Reading a nanobody interface on a Clostridiaceae UPF0102 protein

A tyrosine one residue from the C-terminus marks one edge of the binding site on UPF0102 protein SAMN02745912_01766, from Clostridiaceae. The site continues across strands and loops to a helix. Every structure and binding effect described here is computed, and none is measured.

Target sequence: MSTKRVGDIGEELAVKFLEEKGYIILDRNYRSRFGEIDIIAKYKDYYIFIEVKTRRFISYGRPAEAINSVKINRIMKTVNFYLSHKKIHDCNMRIDAIEIFIKNSKDIQINHIENIVYF

Starting nanobody: EVQLVESGGGVVQPGGSLRLSCVASRIPGGPGNMAWYRQTPGNQRDWLATINFMDNTYYADSVKGRFTVSRDNAKNTVYLQMNSLRPEDTALYYCRDPLGNYWGQGTLVTVSS

Folding the sequences together gives this model.
Amino acid sequence: MSTKRVGDIGEELAVKFLEEKGYIILDRNYRSRFGEIDIIAKYKDYYIFIEVKTRRFISYGRPAEAINSVKINRIMKTVNFYLSHKKIHDCNMRIDAIEIFIKNSKDIQINHIENIVYF
Amino acid sequence: EVQLVESGGGVVQPGGSLRLSCVASRIPGGPGNMAWYRQTPGNQRDWLATINFMDNTYYADSVKGRFTVSRDNAKNTVYLQMNSLRPEDTALYYCRDPLGNYWGQGTLVTVSS
Repeated sequence: MSTKRVGDIGEELAVKFLEEKGYIILDRNYRSRFGEIDIIAKYKDYYIFIEVKTRRFISYGRPAEAINSVKINRIMKTVNFYLSHKKIHDCNMRIDAIEIFIKNSKDIQINHIENIVYF
Repeated sequence: EVQLVESGGGVVQPGGSLRLSCVASRIPGGPGNMAWYRQTPGNQRDWLATINFMDNTYYADSVKGRFTVSRDNAKNTVYLQMNSLRPEDTALYYCRDPLGNYWGQGTLVTVSS
């Protein structure tokens, strides 16, 4: 179907995956004037900021996703906006990616990549 | 791995000043959000100051007006300028990268006559 519908399915799968791992979802699709964060979660003593990428197939020789400086800058600005709004000045935090590969309704692969800024 | 090394601690008289440095060895782009803490024996580490990725600064009430956090991204270094030091500022001072929860080994500041 549409790219939007596939992405919505992927985000729902990511949320379920995270909740099954014991993460507490704090916010979804959080927007600032600098950008957006797909999922904000709490896990143990960490605030986890998560980028979700959904793909319909796995390309040959799947590359590790590199976070370029522009993307990092937008993510960090939005993270700082969130933290400032919540008046959080002292926290542990992590920025993760979740890759979701959907071949069909019964062939779904989820790859959780922790701490992608220092990856 | 990320490594943080504090320096600049020492002995100073009340009313004096010291500048602490924290050199970060990490991935390109320099230090992001960085914070300073201090600890006395038998107590938890107390948050003092934070400088975020956009260079906004935040301070605990106990040090506001006396301490200033800053950085030099070219040197991957964060500083804590401490003025008007008091005996109660005597502590082991740490820098911290909250992203991934990395800590330095600390540098000792002693304020005494």

Numbering is sequential along each chain, with no antibody scheme. At the start, binder I27, D97, L99 and Y102 gather around that tyrosine, target Y118. The CDR3 backbone hydrogen-bonds to target strand residue M93, binder R96 forms a salt bridge with target D90, and CDR2 reaches the target helix from N73 to N80. Each candidate is compared with the parent sequence, the best design so far.

The first candidate combines R26M in CDR1 with P98Y and L99W in CDR3, and its predicted affinity is lower. In the parent, binder R26 has no steady contact, P98 bonds backbone to backbone with target M93, and L99 lies against target M93, R94, I95, V117 and Y118. Larger rings might crowd this stretch, but the candidate has no reliable pose to confirm that.

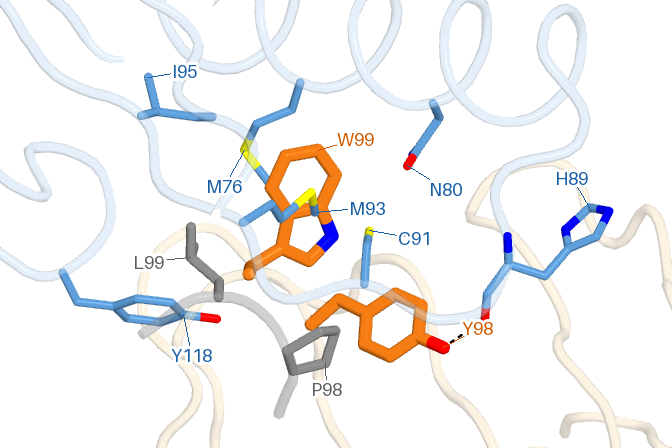
Binder L99W and P98Y near target M93, I95 and Y118, with old side chains gray, new ones orange and target residues blue. Only one of the repeated predictions is pictured each time, with dashes for its possible hydrogen bonds; the discussion ignores those that don't recur across predictions.

R96E, D97E and L99H, all in CDR3, are strongly disfavored by the calculation. Binder R96 ordinarily pairs with target D90 and hydrogen-bonds to N92, while binder D97 hydrogen-bonds to target Y118. Glutamate at 96 could repel D90, and histidine at 99 brings polarity to a largely hydrophobic patch. Both are inferences, since the binding geometry is unresolved.

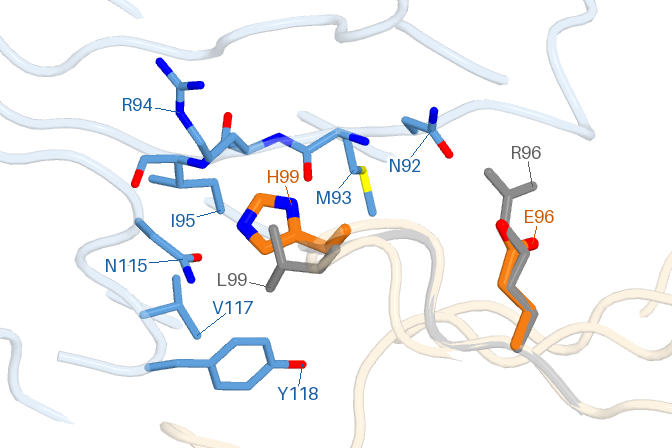
Binder L99H and R96E, laid onto the parent's pose, near target N92, M93, I95 and Y118.

N33S in CDR1 with D97K is expected to reduce affinity. Serine may be too short to keep binder N33's hydrogen bond to target N80 and its contact with M93, while lysine reverses the charge beside target Y118. The model cannot place this candidate dependably, so either change could be responsible.

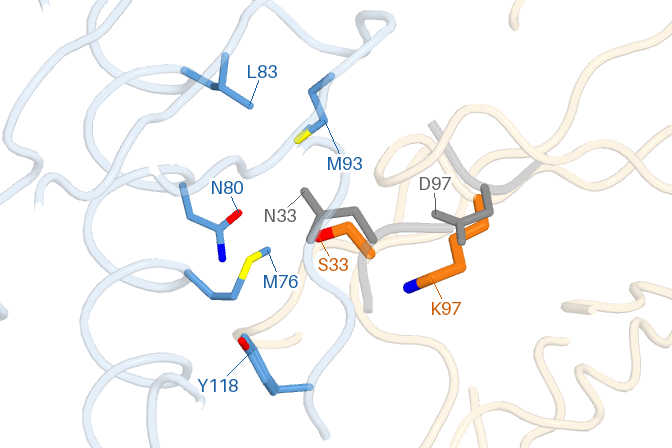
Binder N33S and D97K with target N80, M93 and Y118.

Y58R, alone in CDR2, gives a lower predicted affinity. Binder Y58 rests on target H89, and a flexible, charged arginine may be a poor replacement for a ring against histidine. Its own position remains uncertain.

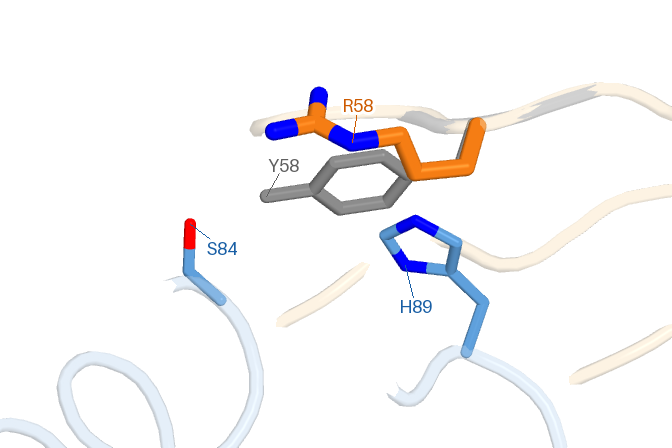
Binder Y58R, laid onto the parent's pose, beside target S84 and H89.

The calculation disfavors I27W in CDR1 combined with M54D and Y58L. The original side chains touch target Y118, K77 and H89, respectively. Aspartate might seem a natural partner for K77, but no trustworthy pose shows such a pair, and the three effects cannot be separated.

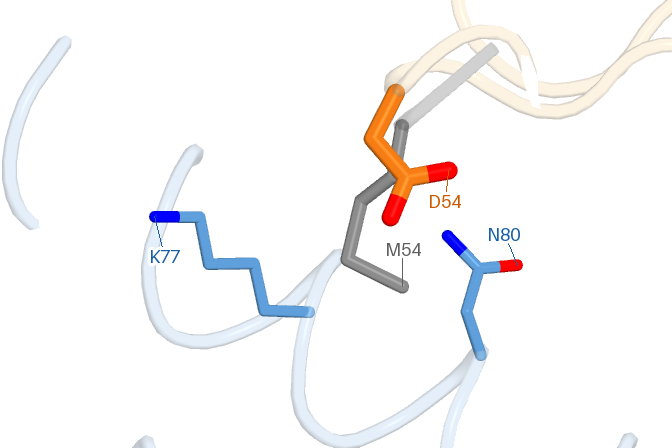
Binder M54D, laid onto the parent's pose, near target K77 and N80.

N52F in CDR2 is expected to enhance affinity greatly, and it becomes the parent sequence. Asparagine touches only target N80, whereas phenylalanine also reaches L83 and H89, plausibly burying nonpolar surface between the helix and the following loop. Binder N33 loses its hydrogen bond to target N80, but the backbone of binder M54 gains one, and binder N56 bonds to target N80 and S84.

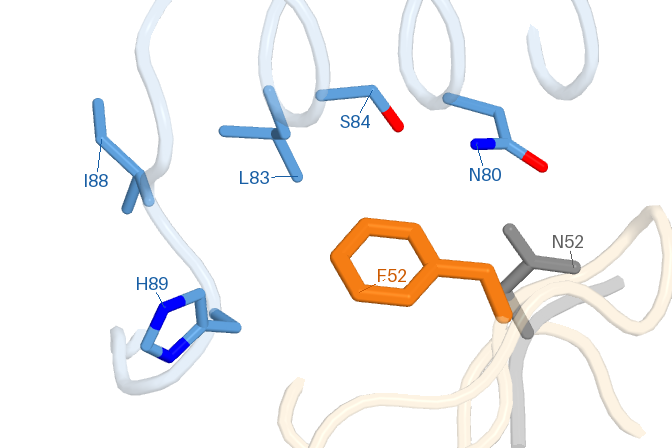
Binder N52F among target N80, L83, S84 and H89.

With M54F, two positions along, predicted affinity is much lower. Methionine contacts target F34, K77 and N80. Phenylalanine instead lies against target R33, F34 and F81, and the backbone bond to N80 disappears. Neighboring binder F53 also trades target N73 for N80, suggesting that the loop sits less well on the helix in this sequence context.

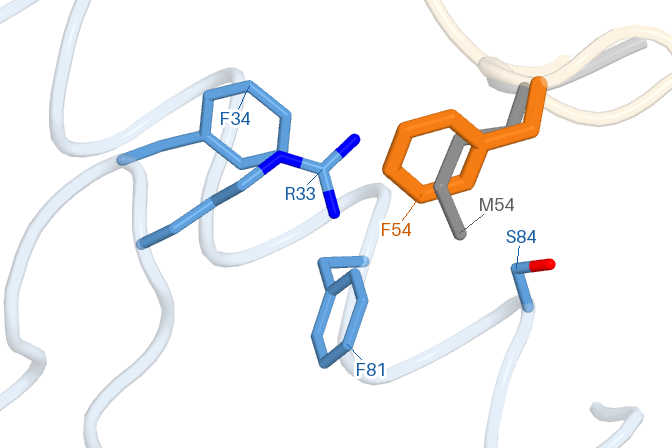
Binder M54F near target R33, F34 and F81, with the parent laid onto the new pose.

The combination of F53K, D97E and L99P is heavily disfavored by the calculation. It removes a CDR2 ring from target N73, M76 and K77, lengthens the acid beside target Y118, and replaces the leucine on the strand. Proline could distort the adjacent backbone pairing, though no credible pose is available to check.

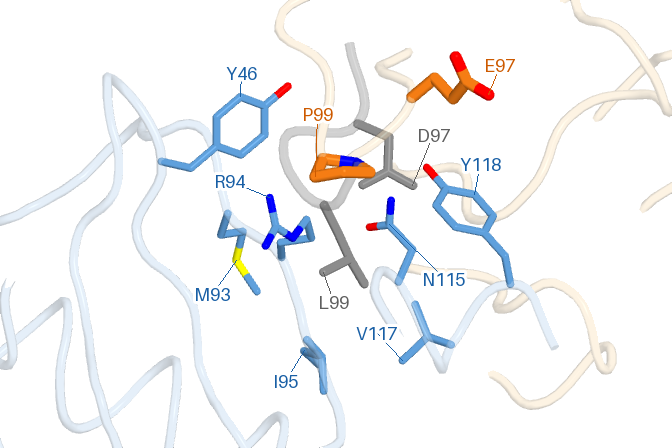
Binder L99P and D97E with target M93, I95, V117 and Y118.

For G29Y in CDR1 with P98Q and N101S in CDR3, predicted affinity is higher, and all three carry forward. Binder G29 has no steady contact, but tyrosine reaches target S69, I72 and V117. Binder Q98 keeps the backbone bond to target M93 and adds one to the backbone of H89. Binder S101 still touches target Y46 and now hydrogen-bonds to N92. The backbone of binder G30 also gains a bond to target Y118. Any of these additions could contribute.

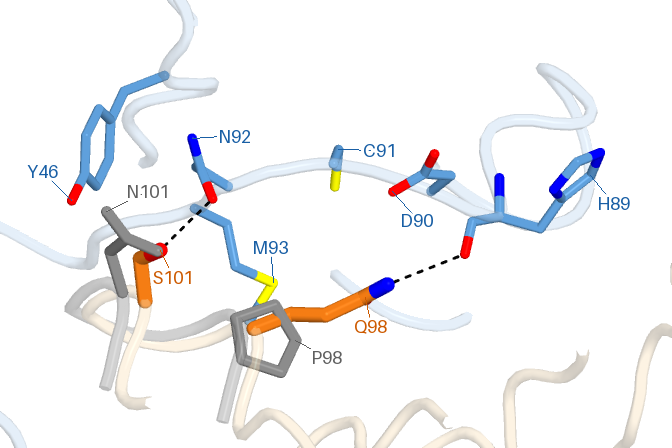
Binder P98Q and N101S with target Y46, H89, N92 and M93.

G30Y, R96S and D97Y together are expected to reduce affinity sharply. Binder G30 and D97 both hydrogen-bond to target Y118, and bulky rings could upset that arrangement. Serine at 96 cannot form the salt bridge to target D90. The candidate's placement is too uncertain to show what matters most.

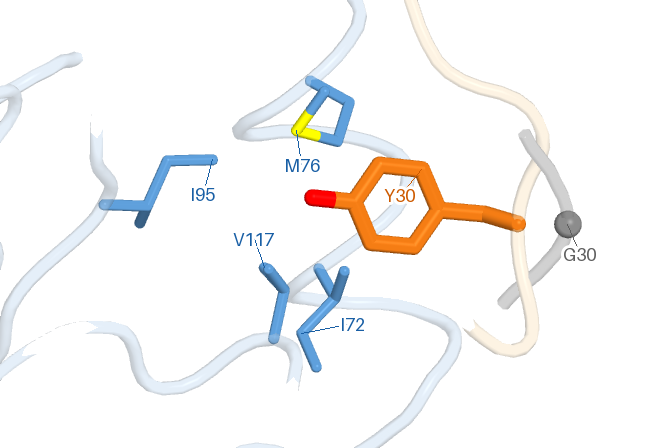
Binder G30Y near target I72, M76, I95 and V117.

F53H alone leaves predicted affinity far lower. Phenylalanine covers target N73, M76 and K77, and the smaller, more polar histidine may cover them less well. That is a tentative reading, because no well-defined complex emerges.

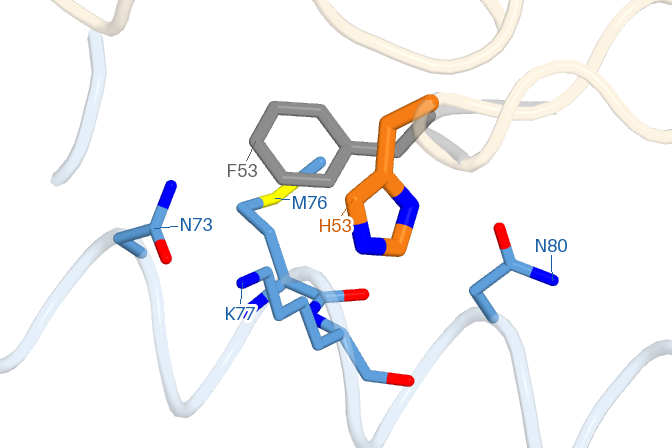
Binder F53H, laid onto the parent's pose, beside target N73, M76 and K77.

The calculation strongly disfavors M54L with S101R. Leucine exchanges methionine's contacts for target F81 alone, and arginine loses the bond to target N92, only grazing Y46, M93 and N115. The whole binder shifts. Its Y29 gains target M76 and its N33 regains N80, but its V2, I27 and P28 all leave target Y118, plausibly a costly trade.

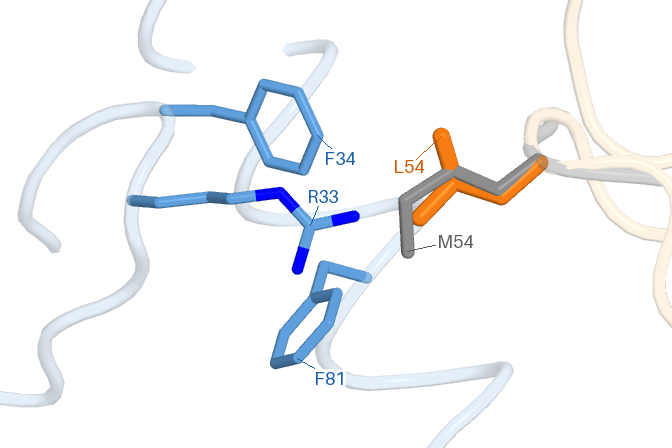
Binder M54L near target R33, F34 and F81, with the parent laid onto the new pose.

F53R paired with M54F is favored by the calculation, giving a new parent sequence. Arginine hydrogen-bonds to target N73 while keeping contact with M76. Binder F54 now lies on target N73, M76 and K77, the patch binder F53 covered before. Binder Y29 extends to target I67 and N68, although binder N56 loses both its hydrogen bonds. Since M54F alone is strongly disfavored, arginine probably lets the ring take over the helix face. F53R is never tested alone, so the gain belongs to the pair.

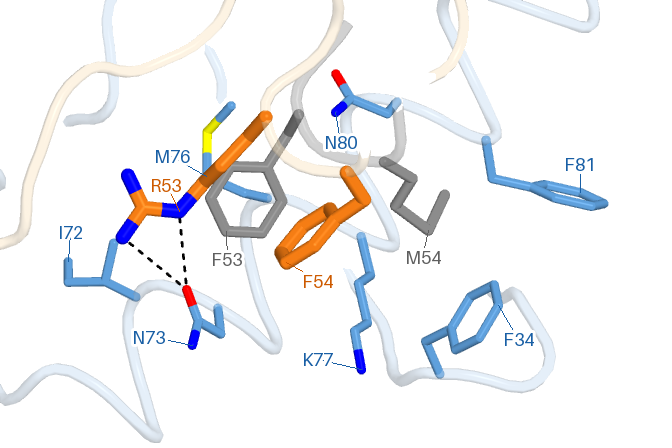
Binder F53R and M54F against target N73, M76 and K77.

Predicted affinity falls steeply with N33T. In this parent, binder N33 again hydrogen-bonds to target N80 and touches M93. Threonine is shorter and branches near the backbone, so it may fail to span the two, although its pose is not dependable.

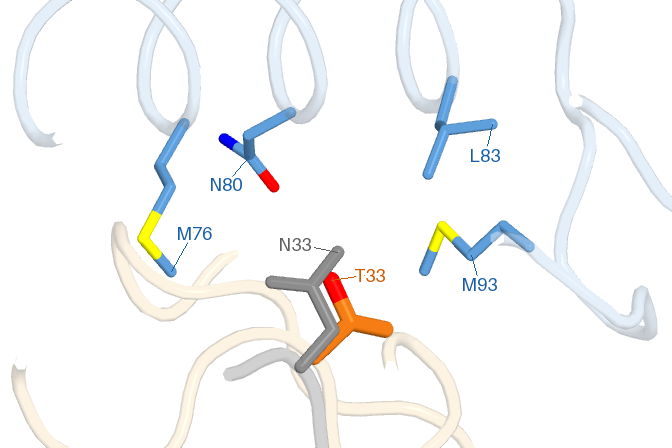
Binder N33T near target N80, L83 and M93.

R96I, D97E and L99S are expected to reduce affinity substantially. Isoleucine offers no charge to target D90, glutamate changes the reach toward target Y118, and serine has little surface to lay on target M93, I95 and V117. With no convincing pose, the loss cannot be assigned to one substitution.

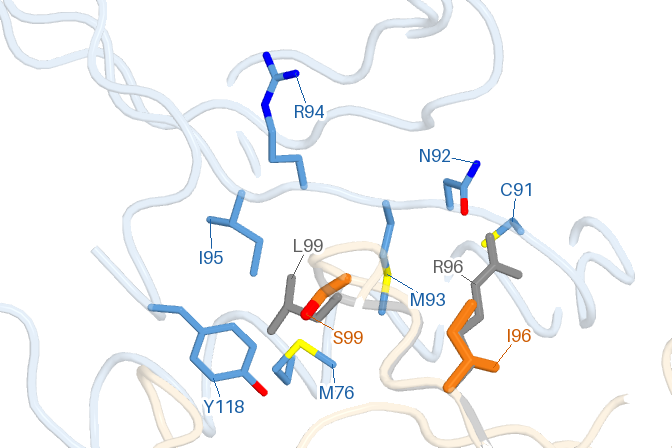
Binder L99S and R96I, laid onto the parent's pose, near target N92, M93, I95 and Y118.

I27V with Y102R in CDR3 is disfavored by the calculation. The shorter valine only brushes target Y118. Binder Y102 touches that ring and hydrogen-bonds to target N115, whereas arginine makes no lasting contact. Binder Y29 also loses target V117, so thinner packing around the C-terminus is a likely cause.

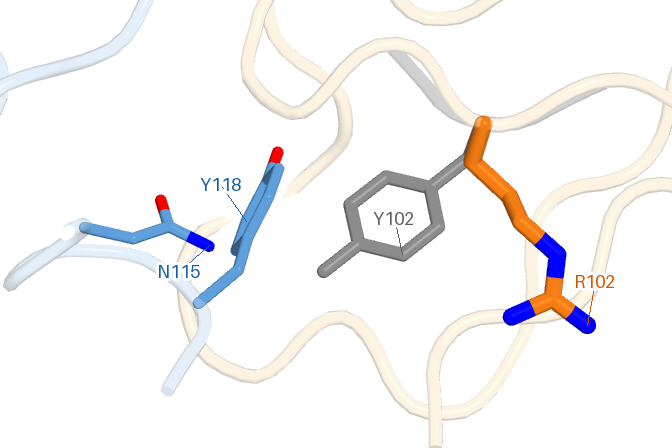
Binder Y102R beside target N115 and Y118.

Y29A with S101T yields a lower predicted affinity. Tyrosine hydrogen-bonds to the backbone of target I67 and touches I67, N68, S69, I72 and V117, of which alanine keeps only I72. Threonine bonds to target Y46 but gives up N92. The lost ring is a plausible cause, though it is not isolated.

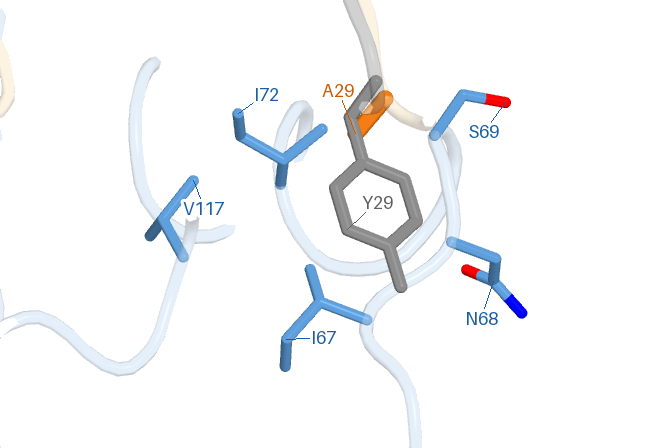
Binder Y29A with target I67, N68, S69, I72 and V117.

R53H, D97N and S101E together are strongly disfavored by the calculation. The parent's residues hydrogen-bond to target N73, Y118 and N92, respectively. Histidine has less reach, asparagine lacks the charge, and glutamate adds length and charge, but the model gives no firm pose in which to judge these changes.

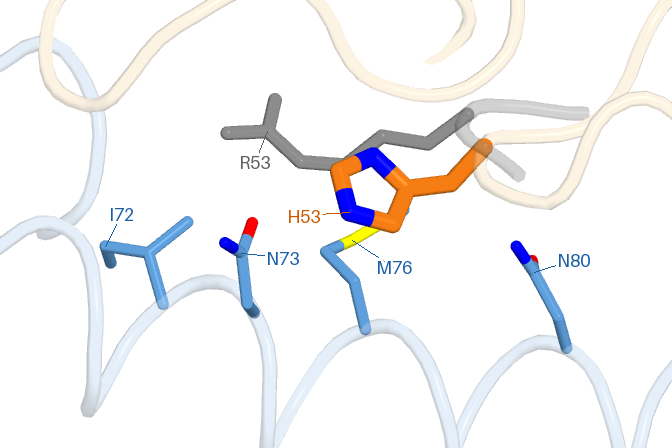
Binder R53H, laid onto the parent's pose, near target N73 and M76.

The best design overall carries G29Y, N52F, F53R, M54F, P98Q and N101S. Its predicted affinity is far higher than that of the starting nanobody, and its modelled interface is confident.

Final sequence: EVQLVESGGGVVQPGGSLRLSCVASRIPYGPGNMAWYRQTPGNQRDWLATIFRFDNTYYADSVKGRFTVSRDNAKNTVYLQMNSLRPEDTALYYCRDQLGSYWGQGTLVTVSS

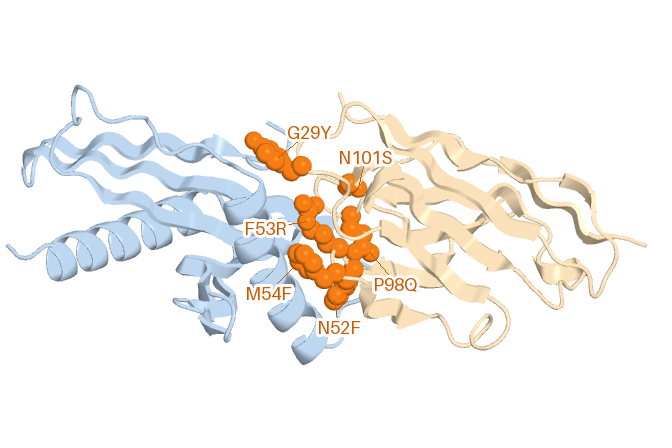
The final complex, with the target pale blue, the binder pale orange and side chains that differ from the start as orange spheres.

Along the target's helix, the predictions favor phenylalanine at binder position 52 against target N80 and L83, the clearest single gain. They also favor binder R53 and F54 as a pair over target N73, M76 and K77, and binder N33 reaching target N80. Beside the target's H89 and D90, they favor keeping binder Y58 and the positive charge of R96, supported by framework Y37 and W47.

On the strand, the preferred CDR3 keeps its backbone bonds to target M93, with leucine at 99, glutamine at 98 and a small serine at 101 for target N92. Target Y118 stays enclosed by binder I27, D97, L99 and Y102, with backbone bonds from G30 and G32, while binder Y29 extends the interface to target I67 and I72. Support for these positions comes from grouped substitutions and is less certain.

The predictions argue against histidine at 53, threonine at 33, arginine at 58, and phenylalanine at 54 while 53 is still phenylalanine. Every combination that replaces binder R96, D97 or L99 is also disfavored, so the calculations point toward keeping that core and adding contacts around it.